The starting design was a 92-residue minibinder that laid its first two helices against a CRM domain-containing protein. All structures and binding effects described here were computed, and none was measured.

Target sequence: MLTGKQKRFLRAKAHHLKPIFQVGKDGVNENMLTQVSEALEKRELIKVNVLQNCLEDKEDVAEQLVNGTNAELVQIIGATIVLYRESEEHKTIELP

Starting design: QALLNYYEEDFEEYAEKLIEEEAEDGVGEEEILEDLEDGAELYIESIEENQELNKEEEEEEVLTEEEIEELRRRLQRLIRRVLRRFFRRRNQ

In silico complex, binder last:
Amino acid sequence: MLTGKQKRFLRAKAHHLKPIFQVGKDGVNENMLTQVSEALEKRELIKVNVLQNCLEDKEDVAEQLVNGTNAELVQIIGATIVLYRESEEHKTIELP
Amino acid sequence: QALLNYYEEDFEEYAEKLIEEEAEDGVGEEEILEDLEDGAELYIESIEENQELNKEEEEEEVLTEEEIEELRRRLQRLIRRVLRRFFRRRNQ
Repeated sequence: MLTGKQKRFLRAKAHHLKPIFQVGKDGVNENMLTQVSEALEKRELIKVNVLQNCLEDKEDVAEQLVNGTNAELVQIIGATIVLYRESEEHKTIELP
Repeated sequence: QALLNYYEEDFEEYAEKLIEEEAEDGVGEEEILEDLEDGAELYIESIEENQELNKEEEEEEVLTEEEIEELRRRLQRLIRRVLRRFFRRRNQ
């Protein structure tokens, strides 16, 4: 569970990142969860965009991503979900 | 417009959560204002990026450039309103 200070730190680090995943009408499925998990292992901090044709609310999408990848939710801002997960082999972010 | 109202209300929810979290951590009002202004910029960018990606999916409710600038103005007024509402009680 991220503290407020840790979330503030991660929001600042995520500021310049671009989304690398889009969730559309197919929603969140096993293949996406696998790809997101691999991206989190490499990068620790990623952005996911929720397309307008997605049938689920962005909050529900975020919950599925968090539960399916064991990530932490940093924030939901606009159509963008920011996720964090400490890498097992490529740790680069030092949380305050 | 209904879409502008939706985006403004969505950002208000984000702003209220951010203020509560940072104030609880002892972040000062000036730093919170800066974070909210950064958040408004990121919010607008997120909508613009989303609109570009949605063009290929045929389900587009889009804001014109003029409407984007109106949203920007609304978010700036909203930030001031939410901050005043939250910190007014602390002046008592």

On the binder's first helix, Glu21 and Glu22 faced the target's basic patch of Lys7, Arg8 and Arg11, while Tyr14 reached target Gln75 and Ile77. The second helix crossed the target's strands, anchored by hydrogen bonds from binder Ser46 and Asn50. The loop after it ran beside target Gln52 and Asn53.

Binding-wise, the N50Q variant was predicted to be impaired. Binder Asn50 had hydrogen-bonded to target Asn49 and the Val50 backbone while resting against Ala79. Glutamine, one methylene longer, kept only the Val50 bond and leaned toward Gln52, and binder Ser46 lost its bond to the target's Ile77 backbone. The extra reach probably misplaced the amide, and the edit was dropped.

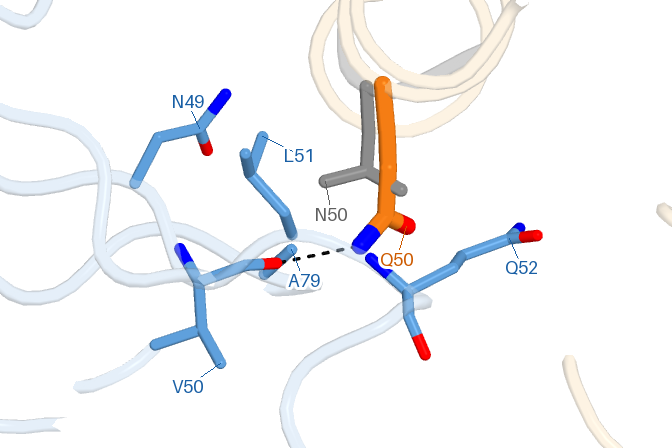
N50Q, with the old side chain in gray, the new one in orange, and target Asn49, Val50, Gln52 and Ala79 in blue. These views use one predicted model apiece and draw its polar contacts as dashes; some don't hold up in repeat predictions, and the text doesn't count them.

G39I, in the second helix, diminished predicted affinity versus the working design, which was still the starting sequence. Glycine had only grazed target Ile77, whereas isoleucine pressed against both Ile77 and Arg11. However, binder Asp25 lost its hold on target Gly4 and Lys5, suggesting that the added bulk shifted the first helix. Glycine stayed.

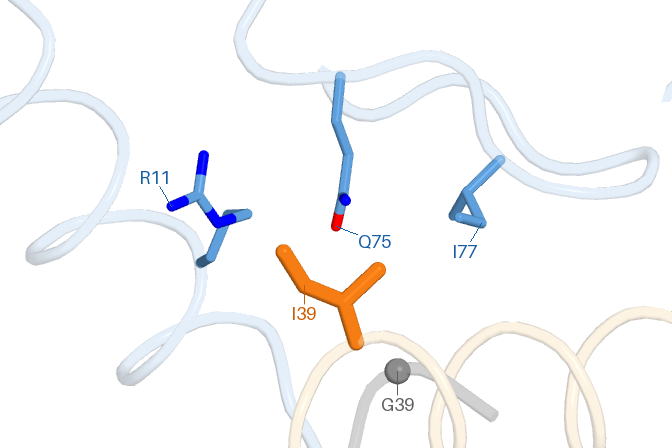
G39I beside target Arg11, Gln75 and Ile77.

The E60V variant, set against the working design, was modelled as a stronger binder. Glutamate at this loop position had scarcely reached target Gln52, but valine settled against it. A compact nonpolar group can cover the methylenes of a glutamine, which may explain the gain. E60V entered the working design.

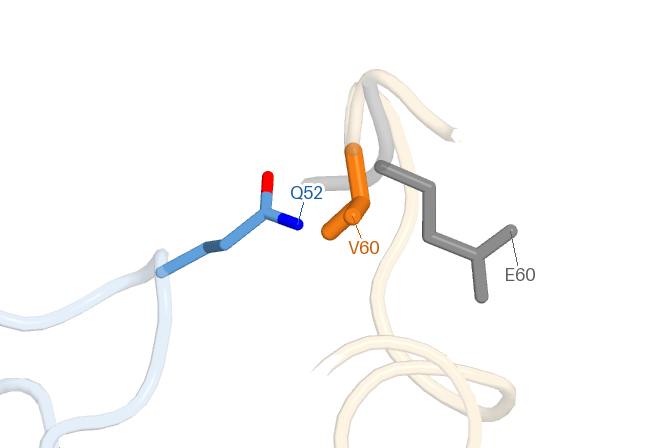
E60V next to target Gln52.

With N50Q installed again, now alongside Val60, the design was predicted to be a far inferior binder. Glutamine bonded to the backbones of target Val50 and Gln52 but again gave up Asn49. Although binder Glu49 picked up that partner, binder Ser46 lost its bonds to target Ile77 and Thr80. The longer amide seemed to disturb its neighbours in both backgrounds, so asparagine remained.

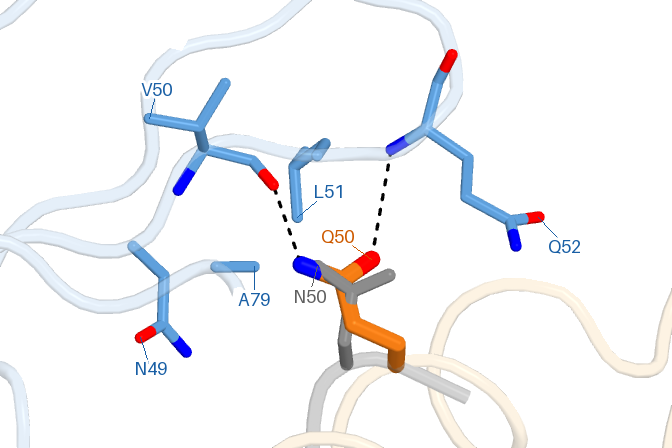
N50Q among target Asn49, Val50, Leu51, Gln52 and Ala79.

The S46Y variant was computed to lose a great deal of affinity. The small hydroxyl of binder Ser46 had bonded to target Thr80 and the backbones of Ile77 and Ala79. Tyrosine merely lay against Gly78 and Ala79, and binder Asn50 lost its hydrogen bonds too. The ring was probably too large for this close approach to the target's backbone, and it was discarded.

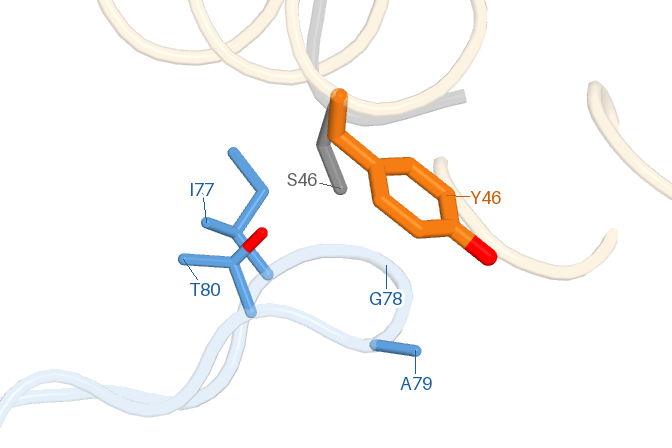
S46Y at target Ile77, Gly78, Ala79 and Thr80.

Judged against the working design, T64S conferred essentially no change in predicted binding. Neither threonine nor serine at this binder loop position made lasting contact with the target, so the missing methyl group presumably mattered little. The edit was not carried forward.

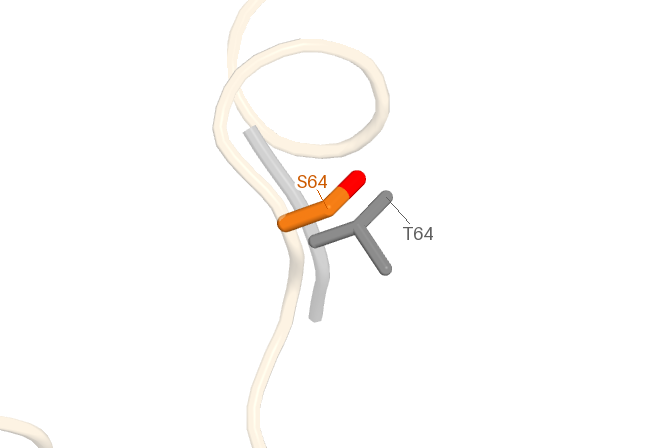
T64S, with no target residue near enough to be drawn.

Modelled binding was about unchanged for the G39A variant. Alanine, like glycine, just brushed target Ile77. Elsewhere, binder Glu49 gained contact with target Pro19, and binder Leu18 slipped off target Arg11. The position apparently had room for a methyl group, though isoleucine had fared poorly. The working design kept glycine.

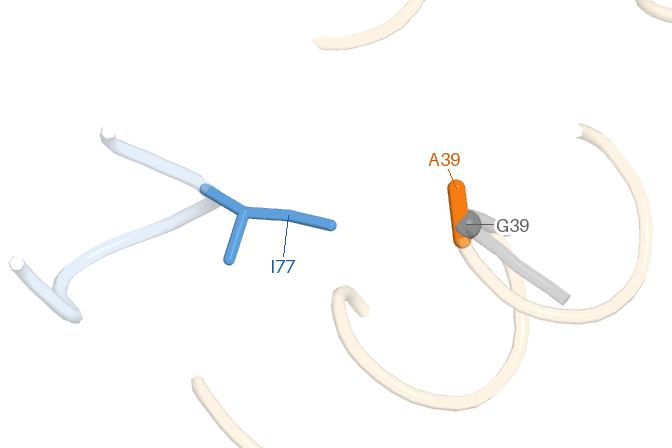
G39A near target Ile77.

S46T left predicted affinity below that of the working design. Threonine retained a hydroxyl, yet it made none of serine's hydrogen bonds and only rested against target Thr80. Branching at the beta carbon restricts a side chain's orientation in a helix, which may have turned the hydroxyl away. The edit was set aside.

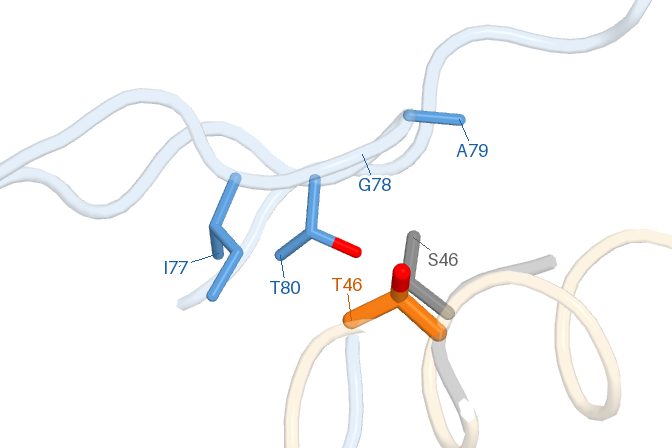
S46T facing the target segment from Ile77 to Thr80.

The S46D variant also came out as a weaker binder in the prediction. Aspartate kept the bonds to target Thr80 and the Ala79 backbone but not to Ile77, and binder Asn50 let go of target Asn49 and Ala79. New contacts along the first helix did not compensate. A carboxylate is larger than a hydroxyl and cannot donate a hydrogen bond, and either difference could have hurt. Serine stayed.

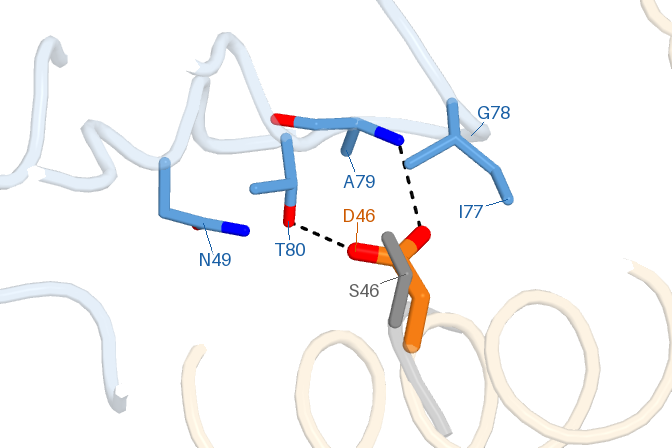
S46D with target Asn49 and Ile77 through Thr80.

With L42E+S46A+N54T installed in the second helix, the design was expected to be a roughly equivalent binder. Leu42 had lain against target His15 and Ile77, whereas Glu42 hydrogen-bonded to His15 and formed a salt bridge with Lys47. Binder Thr54 kept asparagine's contacts with target Gln52 and also reached Asn53. Binder Ala46, however, gave up all of serine's hydrogen bonds. Gains and losses may have cancelled, but this variant could not separate them and was not adopted.

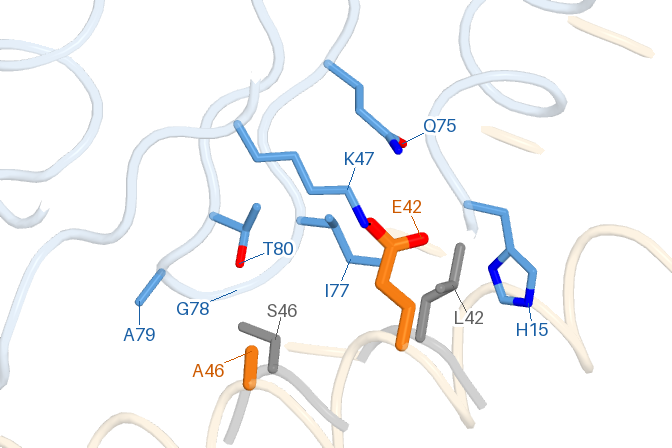
L42E and S46A near target His15, Lys47, Ile77 and Thr80.

The L18F variant was predicted to lose affinity. Both leucine and phenylalanine at this first-helix position leaned on target Arg11, so the local contacts did not explain the result. Farther away, binder Ser46 lost its bond to target Thr80, perhaps because the ring altered how the helices sat. Leucine was retained.

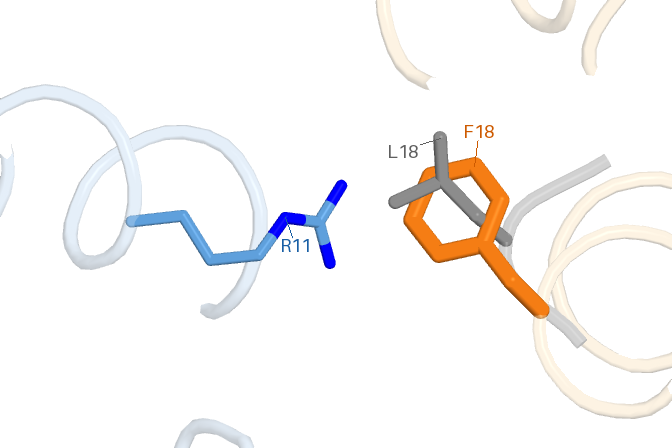
L18F beside target Arg11.

Against the working design, Y14I+V27D+D35Q conferred greatly diminished binding in the model. Binder Ile14 still touched target Ile77 but lacked tyrosine's hydrogen bond to Gln75. Around target Arg8, two binder positions swapped roles: loop residue 27 went from nonpolar contact to a salt bridge, and second-helix residue 35 did the reverse. Binder Leu18 also left target Arg11. The lost hydroxyl and the relocated charge were both plausible causes, and none of the edits was kept.

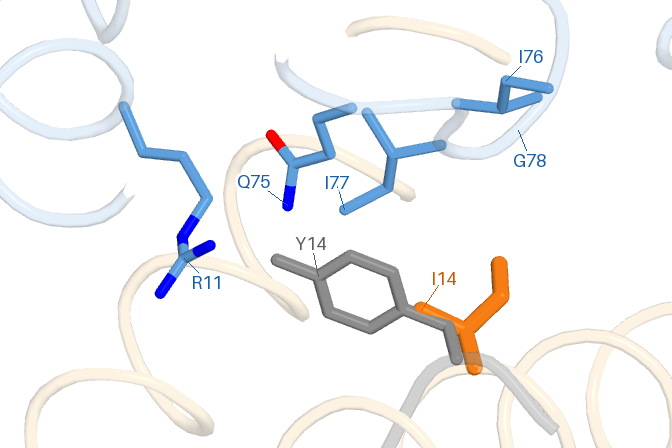
Y14I among target Arg11, Gln75 and Ile77.

Computed binding was impaired in the D10E variant. Either acid on the first helix formed a salt bridge with target Lys58, but with glutamate, binder Leu18 and Leu42 lost contact with target Arg11 and Ile77, respectively. Holding the same bridge with a longer side chain may have nudged the binder out of place. Aspartate remained.

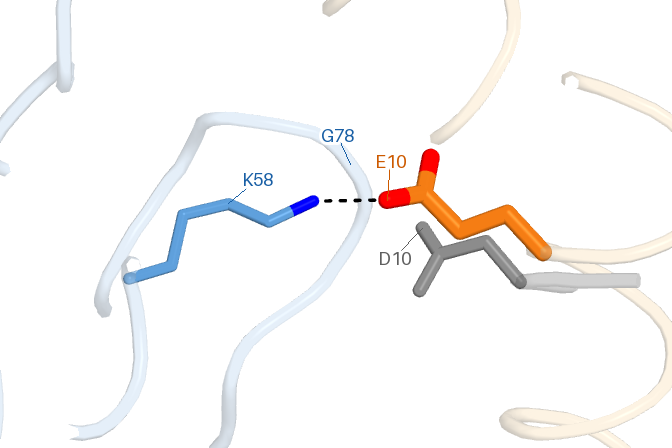
D10E with target Lys58 and Gly78.

D25R+N54V+E61D lowered predicted affinity relative to the working design. At the end of the first helix, Arg25 still touched target Gly4 but lost aspartate's bond to the Lys5 backbone, and it brought positive charge to a basic region. Binder Val54 traded a bond to the target's Gln52 backbone for contact with Leu51. In the binder's loop, Asp61 preserved the bond to target Gln52, which came from its own backbone. Either lost bond or the charge reversal could have been responsible, and the set was dropped.

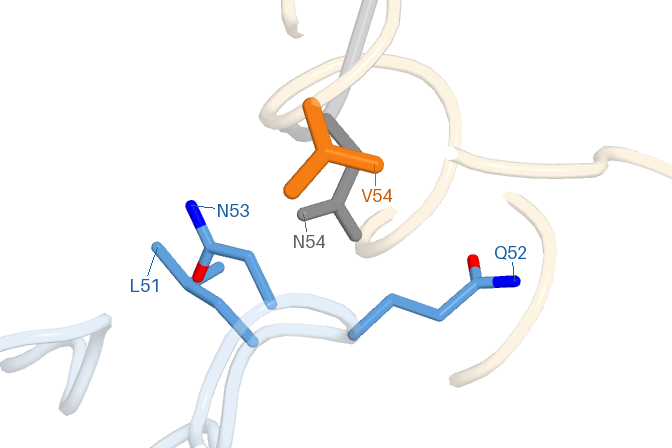
N54V beside target Leu51, Gln52 and Asn53.

The N54T variant, set against the working design, was a stronger predicted binder. Threonine kept the bond to the target's Gln52 backbone, which valine had lacked, and added contact with Asn53. Binder Glu57 and Glu58 also engaged target Asn53, although binder Asn50 lost its bond to target Val50. Pairing a hydroxyl with a methyl group seemed to suit this target loop, and may have helped offset S46A in the earlier combination. N54T joined E60V in the working design.

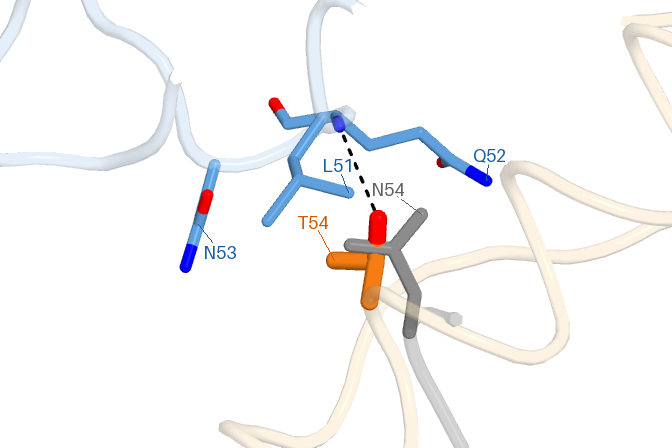
N54T beside target Leu51, Gln52 and Asn53.

With G39A+L42E+E49L installed along the second helix, the design was predicted to be a superior binder. Where Leu42 had simply touched target His15, Glu42 added a hydrogen bond to it, contact with Ile77 and a salt bridge with Lys47. Binder Leu49 met target Pro19 as glutamate had, offering that ring a nonpolar partner, while binder Ala39 still only skimmed target Ile77. Binder Asn50 also regained its bond to the target's Val50 backbone. The Glu42 contacts were the most visible change, but no variant isolated that edit, so the credit belonged to the set. All three were kept.

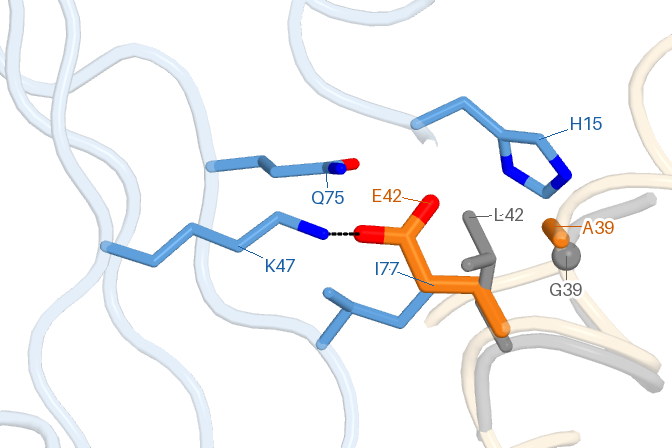
L42E and G39A near target His15, Lys47, Gln75 and Ile77.

The best design overall carried G39A+L42E+E49L+N54T+E60V. It was predicted to bind far better than the starting design, and its interface was modelled with confidence.

Final design: QALLNYYEEDFEEYAEKLIEEEAEDGVGEEEILEDLEDAAEEYIESIELNQELTKEEEEVEVLTEEEIEELRRRLQRLIRRVLRRFFRRRNQ

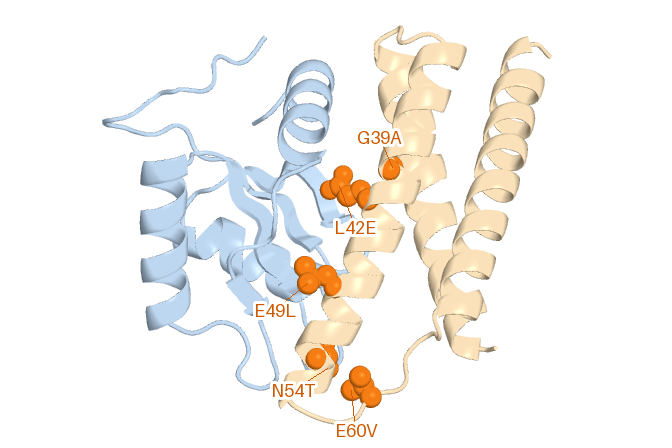
The whole final complex, with the target in pale blue, the binder in pale orange and the side chains that differ from the start as orange spheres.

For this target, the predictions favored short polar side chains at the centre of the interface: binder Ser46 against target Ala79 and Thr80, and binder Asn50 against target Asn49 and Val50. Beside the target's Gln52 loop, they favored threonine at binder position 54 and valine at 60, each beneficial as a single edit. Binder Glu42 facing target His15 and Lys47, and binder Leu49 on target Pro19, were favored as a group with Ala39.

The best models also kept binder Tyr14 on target Gln75 and Ile77, binder Leu18 on target Arg11, and acids opposite the target's basic residues, with Asp10 meeting Lys58 and both Glu22 and Asp35 meeting Arg8. The predictions argued against anything larger than serine at binder position 46, longer side chains at 10 and 50, and bulky replacements at 18 and 39. Less certainly, since those edits came in combinations, they also discouraged giving up the hydroxyl at 14 or the acids at 25 and 35.